User: The target is a BON domain-containing protein from Paraburkholderia.

Target sequence: MTEASGGMTAPINPKDNFALRRRVYAAIAQHKEINAGNISVVVKRGVVTLDGTVADASQVGEATEITKGVPGVTSVTNRLTVKKPFGSQ

Starting binder: SPSDEELAKSPDKFIDFVLEQVPGDEIFREFLLEMRKEGATIFQVLKDAAAYVEDYPEYEELLKKIKKLIEIKNKLEAAAQ

Modelled complex:
């Protein structure tokens, strides 16, 4: 039996967070209606925080569901707000 | 040395500014360089860097600077409407 919790406490590697963040951005970018450039994605310990703006209220939920579908995401904190597109409405 | 307005407009200038501030933090430096490689927008760079440093008390002054730059960016964008 190994002493201590060395086998129990895997270190949180920030590079794994970078890779997950990259996958989340790639998943959002596949949806042409969503402008990913206005979205901030921050990953800490598998928890993803979405911040920034989207074009309408349905995109808030859409971006959240897309993010939840990315392997490695354990939860999503949604801080997105709605900002209407230029020249629309 | 870039002005605060230039830092608030340019991902590359902001990233260079921070890289000069954190010569010994290889993880943060790699994060900044990854954002540059990805072509991150100034919004993404400022927000994601702030989120990184907010957990570390030793970066309190850098966090204050980033928050100031976000305010400047927001004002510049509002003025352009």

All structures here are computed rather than measured, as is every verdict on whether a substitution strengthens binding, weakens it or leaves it alone.

What does M35Q do to the starting binder?

Advisor: M35Q is computed to be unfavorable. In the starting design, which serves as the reference, M35 in helix 3 rests against the target's R21. The variant cannot be placed reliably on the target, so its contacts are unknown, but a polar amide may be a poor replacement for a hydrophobic side chain here.

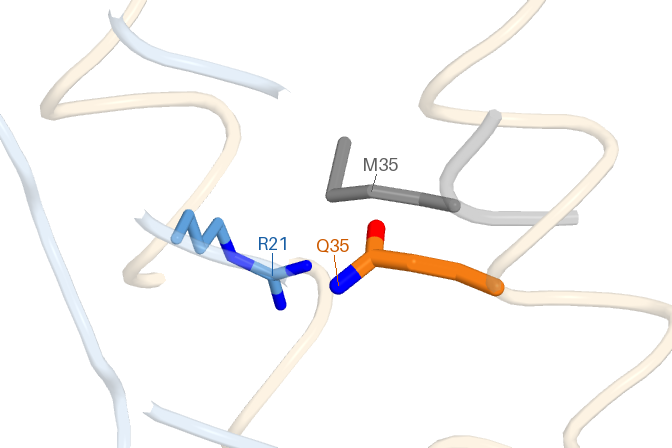
M35Q is shown near the target's R21, with the old side chain in gray, the new one in orange and target residues in blue. Throughout, dashed lines are the polar contacts of just the one model drawn; some don't hold up in repeat predictions, and the text doesn't count them.

User: How about E30V, in the same helix?

Advisor: This substitution is also computed to be unfavorable. E30 forms a salt bridge with the target's K15, and no dependable binding arrangement emerges with valine. Losing the charge pair is a plausible cause, as is valine's weak tendency to form helices.

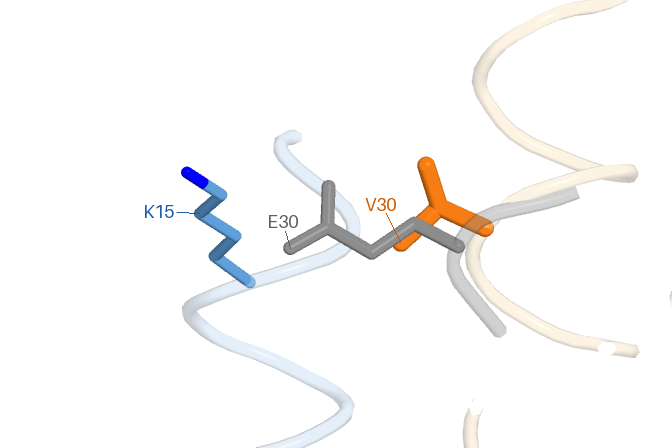
E30V is shown beside the target's K15.

User: What happens with E34Q?

Advisor: It is computed to be about neutral. The salt bridge from E34 to the target's R22 gives way to a glancing contact from glutamine, which suggests that this charge pair adds little. The starting design remains the reference.

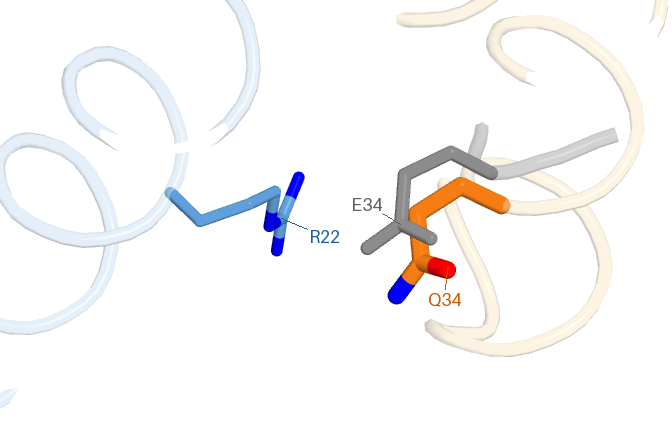
E34Q is shown with the target's R22.

User: And D48N, in helix 4?

Advisor: D48N is computed to be strongly favorable, and this variant becomes the reference. D48 makes a salt bridge with the target's R21 and a hydrogen bond to its S40. N48 instead hydrogen-bonds to the backbone of V41, in a target strand. Asparagine can donate hydrogen bonds as well as accept them, and a neutral group is easier to bury, so it probably suits this strand better than aspartate.

Nearby, the binder's I27, F43 and Y52 gain contacts with the target's K15, D51 and P14, respectively, while M35 eases away from R21.

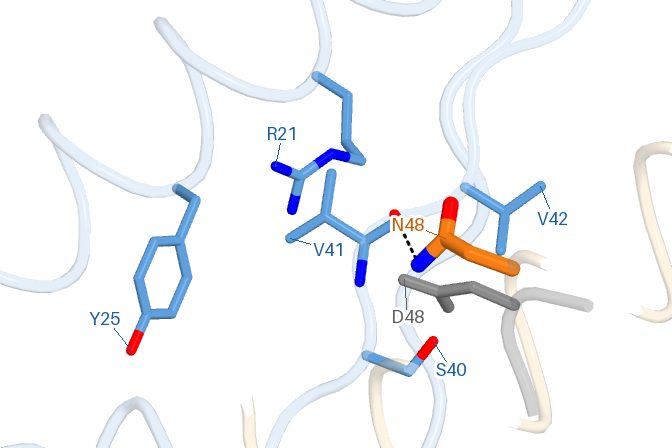
D48N is shown among the target's R21, Y25, S40, V41 and V42.

User: With N48 in place, what does Q44S do?

Advisor: The computed effect is strongly unfavorable. Q44 lies against the target's Y25 and G37 and hydrogen-bonds to the backbone of A36 and I39. Serine trades all this for a hydrogen bond to R21. The binder's T41 also loses hold of G37, and I27 of K15. Glutamine seems to provide both the reach and the amide needed to anchor this region.

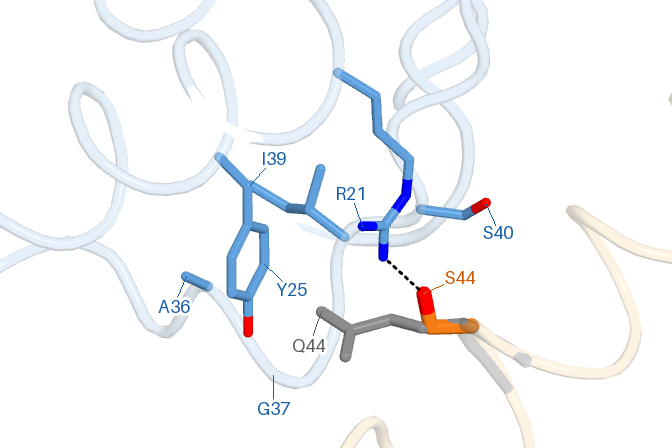
Q44S is shown with the target's R21, Y25, A36, G37, I39 and S40.

User: What about A51G on the binder?

Advisor: It is computed to be unfavorable. A51 sits against the target's V42 and uses its backbone to hydrogen-bond to K44. Glycine keeps the bond but loses the V42 contact, and the binder's I27 slips off K15. The methyl group probably fills a useful space, and glycine may also loosen helix 4.

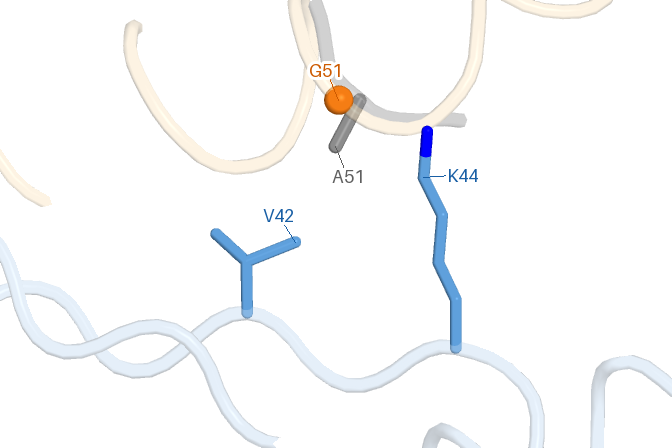
A51G is shown next to the target's V42 and K44.

User: And A51W at that same position?

Advisor: Tryptophan is computed to be far more unfavorable than the reference's alanine. The variant has no trustworthy placement in which to look for the V42 and K44 contacts. The helix probably runs too close to the target here to admit a large ring system. Together with glycine, this points to a snug site for a small side chain.

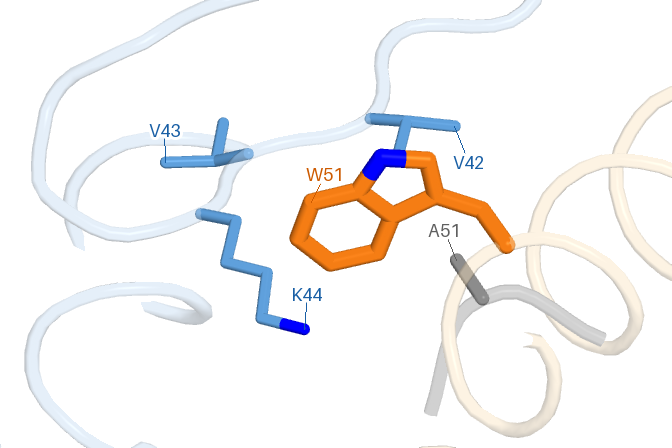
A51W is shown with the target's V42, V43 and K44.

User: How does T41S fare?

Advisor: T41S is computed to be unfavorable. T41, in the loop before helix 4, both touches the target's G37 and hydrogen-bonds to its backbone. Serine preserves only the bond, and the binder's K47 fits less closely against the target's D51. Threonine's methyl group likely helps by covering the surface that G37, having no side chain, leaves open.

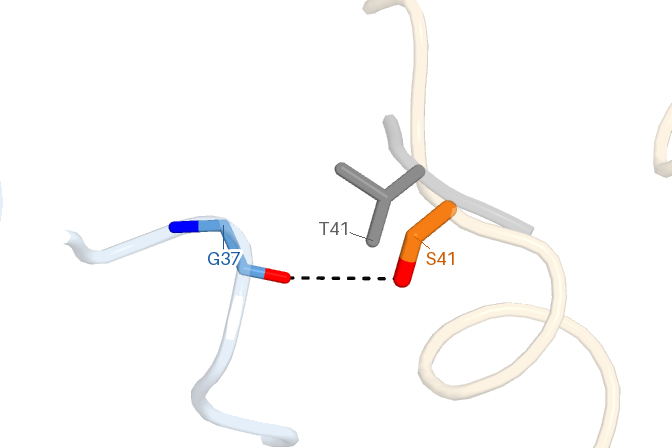
T41S is shown beside the target's G37.

User: What is the result of K47A?

Advisor: The substitution is computed to be unfavorable. K47 lies along the target's S40 and D51 and forms a salt bridge with D51, whereas alanine only grazes S40 and V42. Both lysine's length and its positive charge could matter, and this variant removes them together.

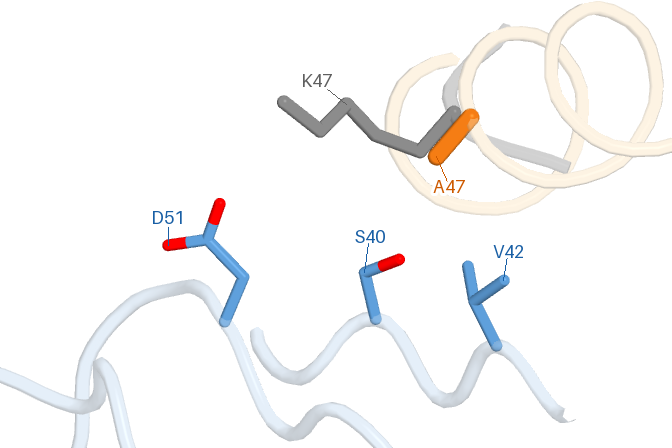
K47A is shown with the target's S40, V42 and D51.

User: Back in helix 3, what does I27L do?

Advisor: It comes out as unfavorable in the computation. I27 contacts the target's K15 and F18. Leucine keeps both and reaches P14, but the binder's Y52 loses its own contact with P14. The differently branched side chain may disturb how these neighbors share the surface, though the contacts alone do not settle it.

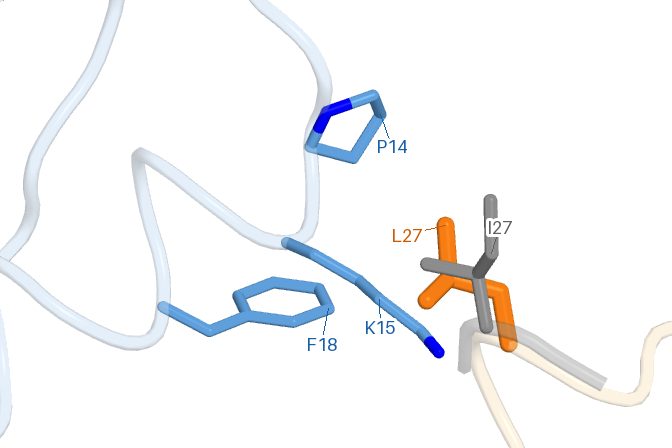
I27L is shown against the target's P14, K15 and F18.

User: What about E38K?

Advisor: A large unfavorable effect is computed. E38, in helix 3, forms a salt bridge with the target's R21, and with lysine the binder's position on the target becomes uncertain. The likely reason is that a positive charge now faces R21 and nearby R22, turning attraction into repulsion.

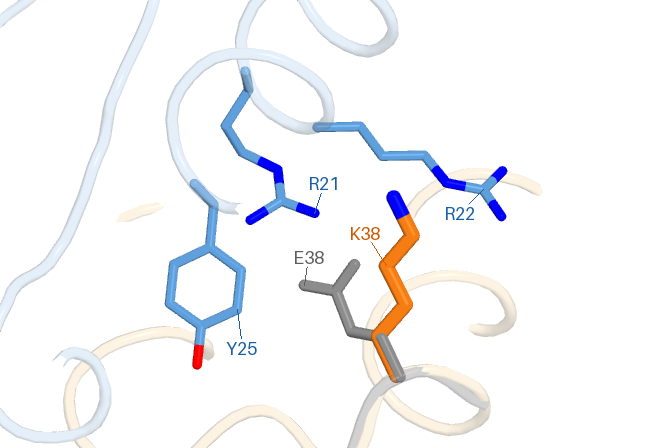
E38K, laid onto the earlier design's pose, is shown with the target's R21, R22 and Y25.

User: How does F31V compare with the reference?

Advisor: F31V is computed to be unfavorable. The F31 ring in helix 3 meets both F18 and R21 of the target. Valine touches only F18, and the binder's Y52 loses contact with that residue. The broad ring apparently bridges the two target side chains and supports the hydrophobic cluster around them.

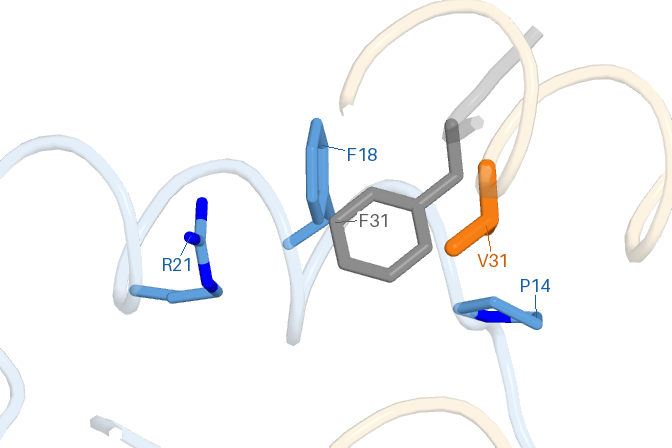
F31V is shown with the target's P14, F18 and R21.

User: And I27W?

Advisor: This one is computed to be highly unfavorable. Tryptophan gives up isoleucine's contacts with the target's K15 and F18 and touches only P14. The binder's Y52 comes away from P14 and F18, and T41 sits less closely on G37. The bulky ring probably forces a shift across the interface. Considering leucine too, shape seems to matter here beyond hydrophobicity.

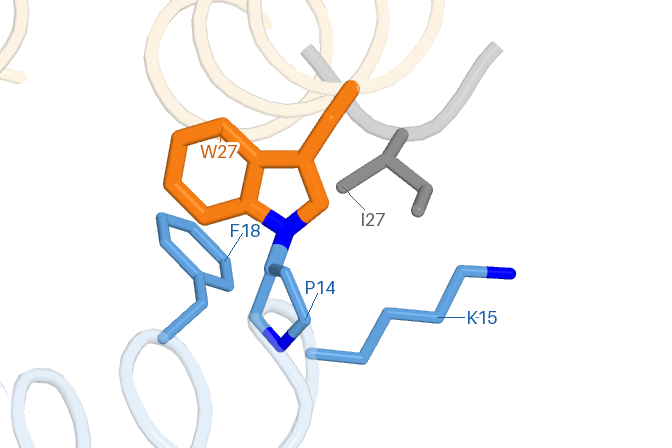
I27W is shown near the target's P14, K15 and F18.

User: What does M35L give?

Advisor: M35L is computed to be favorable, so the reference now carries L35 along with N48. Methionine and leucine both only brush the target's R21, so the contacts do not explain the gain. Leucine may settle the binder's own helices better, and a preference for a hydrophobic residue would also fit the glutamine result.

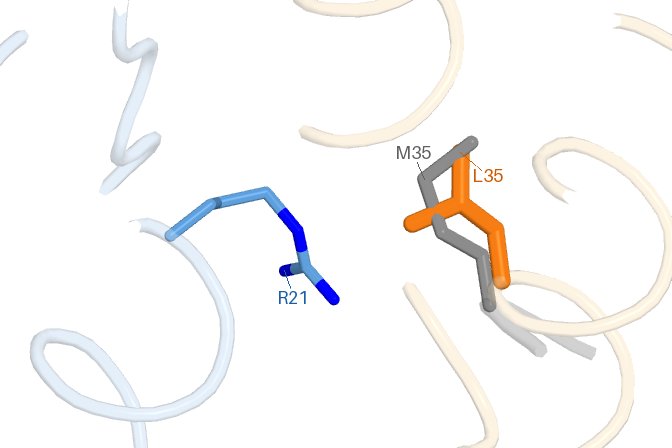
M35L is shown near the target's R21.

User: What about E61K, in helix 5?

Advisor: The computed outcome is essentially unchanged. Neither glutamate nor lysine has a lasting contact with the target, which is probably why reversing the charge is tolerated. The reference keeps E61.

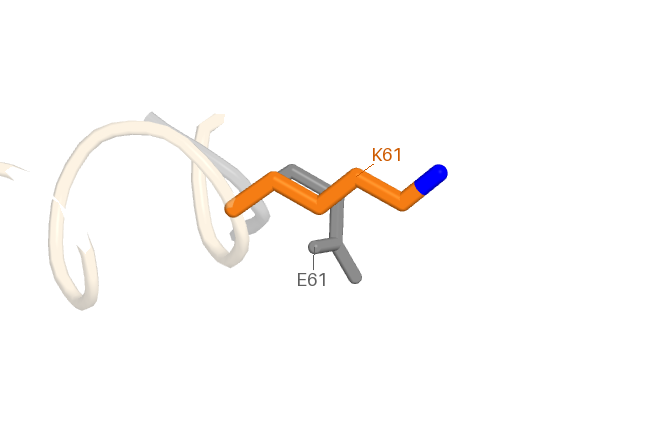
E61K is shown, with no target residue close enough to draw.

User: How does E38D do?

Advisor: It is computed to be unfavorable. Aspartate keeps glutamate's salt bridge with the target's R21 and adds one with R22, but the binder's Q44 no longer rests on G37. The shorter side chain may pull the interface out of its preferred alignment, and aspartate is also less comfortable in a helix. Negative charge alone does not seem sufficient.

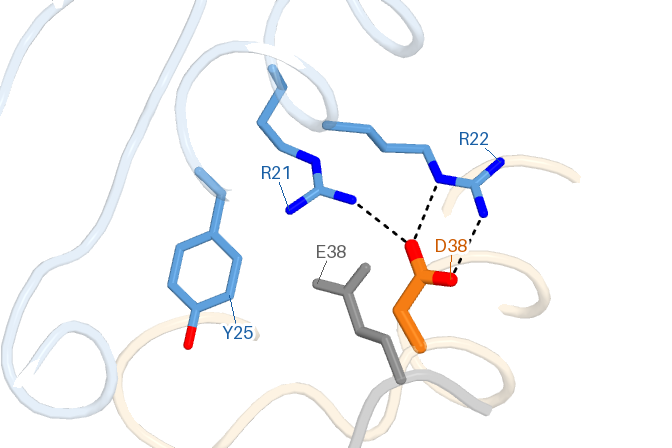
E38D is shown with the target's R21, R22 and Y25.

User: What happens with F31M?

Advisor: Methionine here is computed to be strongly unfavorable. It retains phenylalanine's contact with the target's F18 but not with R21. The binder's I27 and Y52 both lose F18, while E34 moves against it. As with valine, the cluster seems to need the flat aromatic ring, although the contacts do not fully explain why methionine costs more.

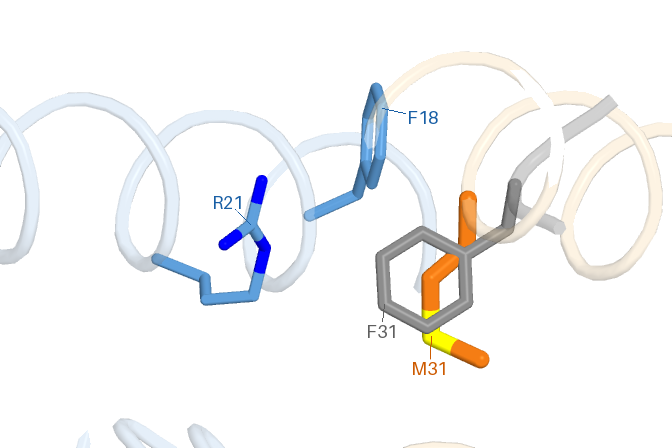
F31M is shown beside the target's F18 and R21.

User: And V18M, in the binder's helix 2?

Advisor: V18M is computed to be favorable and joins N48 and L35 in the reference. Neither valine nor methionine touches the target consistently, so the contacts offer no explanation. An indirect effect is possible, such as better filling of the binder's core or a steadier helix.

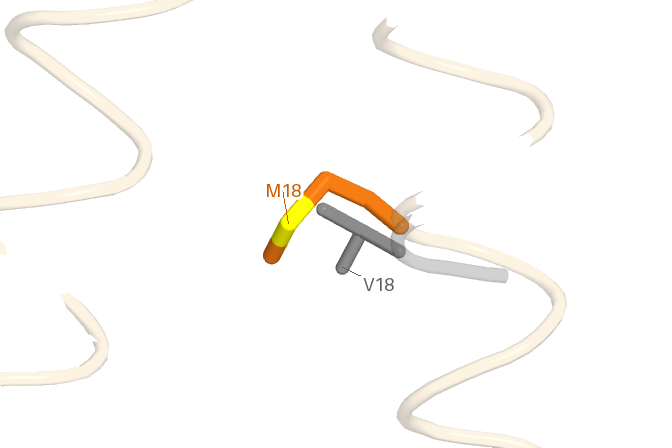
V18M is shown, with no target residue near enough to appear.

User: What does K75E do?

Advisor: It is computed to be roughly neutral. This helix 5 position makes no persistent target contact with either lysine or glutamate, so its charge appears to matter little. K75 stays.

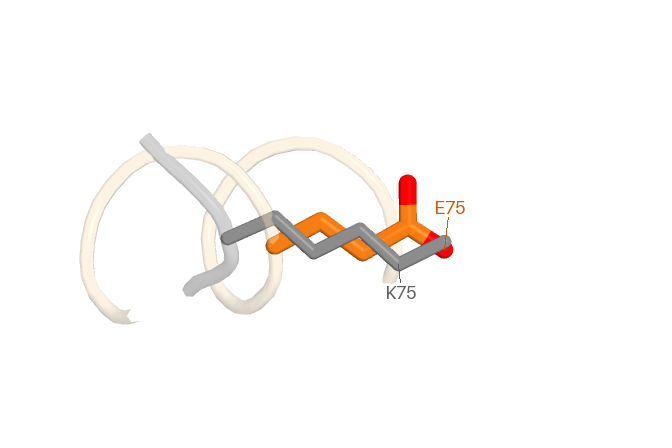
K75E is shown, with no target residue within drawing range.

User: Which design is best overall, and what does this target want from a binder?

Advisor: The best design combines V18M, M35L and D48N. Its predicted binding is far better than that of the start, and its interface is modelled with confidence.

Final binder: SPSDEELAKSPDKFIDFMLEQVPGDEIFREFLLELRKEGATIFQVLKNAAAYVEDYPEYEELLKKIKKLIEIKNKLEAAAQ

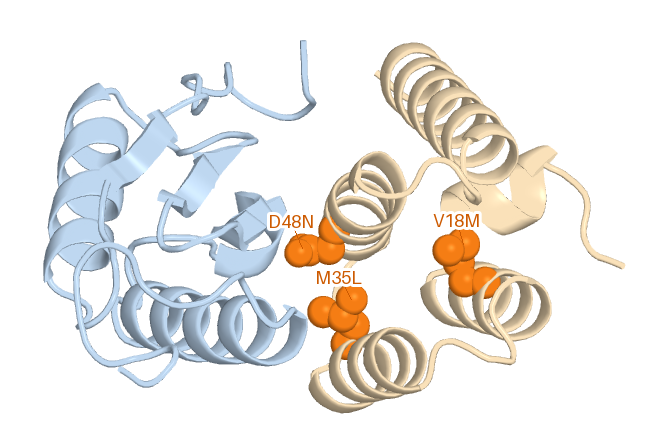
The final complex is shown with the target in pale blue, the binder in pale orange and the side chains that differ from the start as orange spheres.

Along the target's strands and the neighboring G37, the predictions favor neutral groups that bond to exposed backbone: the binder's N48 to V41, Q44 to A36 and I39, and T41 to G37. The binder's A51 supplies a small side chain against V42, and K47 a long, positive one toward the target's D51. F43 covers N38 to S40, D51 and G52, and E54 and D55 pair with K44, though these three binder positions are untested.

On the target's helical face, the predictions favor a closely fitted hydrophobic cluster around F18, made of the binder's branched I27, aromatic F31 and untested Y52, with glutamate at 38 facing R21. E30 is preferred to valine, although its salt bridge is not among the final contacts, while the charge at 34 looks dispensable. Leucine at 35 and methionine at 18 appear to help indirectly.

The predictions argue against bulky rings at binder positions 27 and 51, shorter side chains at 38, 41, 44, 47 and 51, loss of the ring at 31, and glutamine at 35. They also disfavor a positive charge at 38 and aspartate at 48, where a neutral amide bonded to the target's backbone does far better than a salt bridge.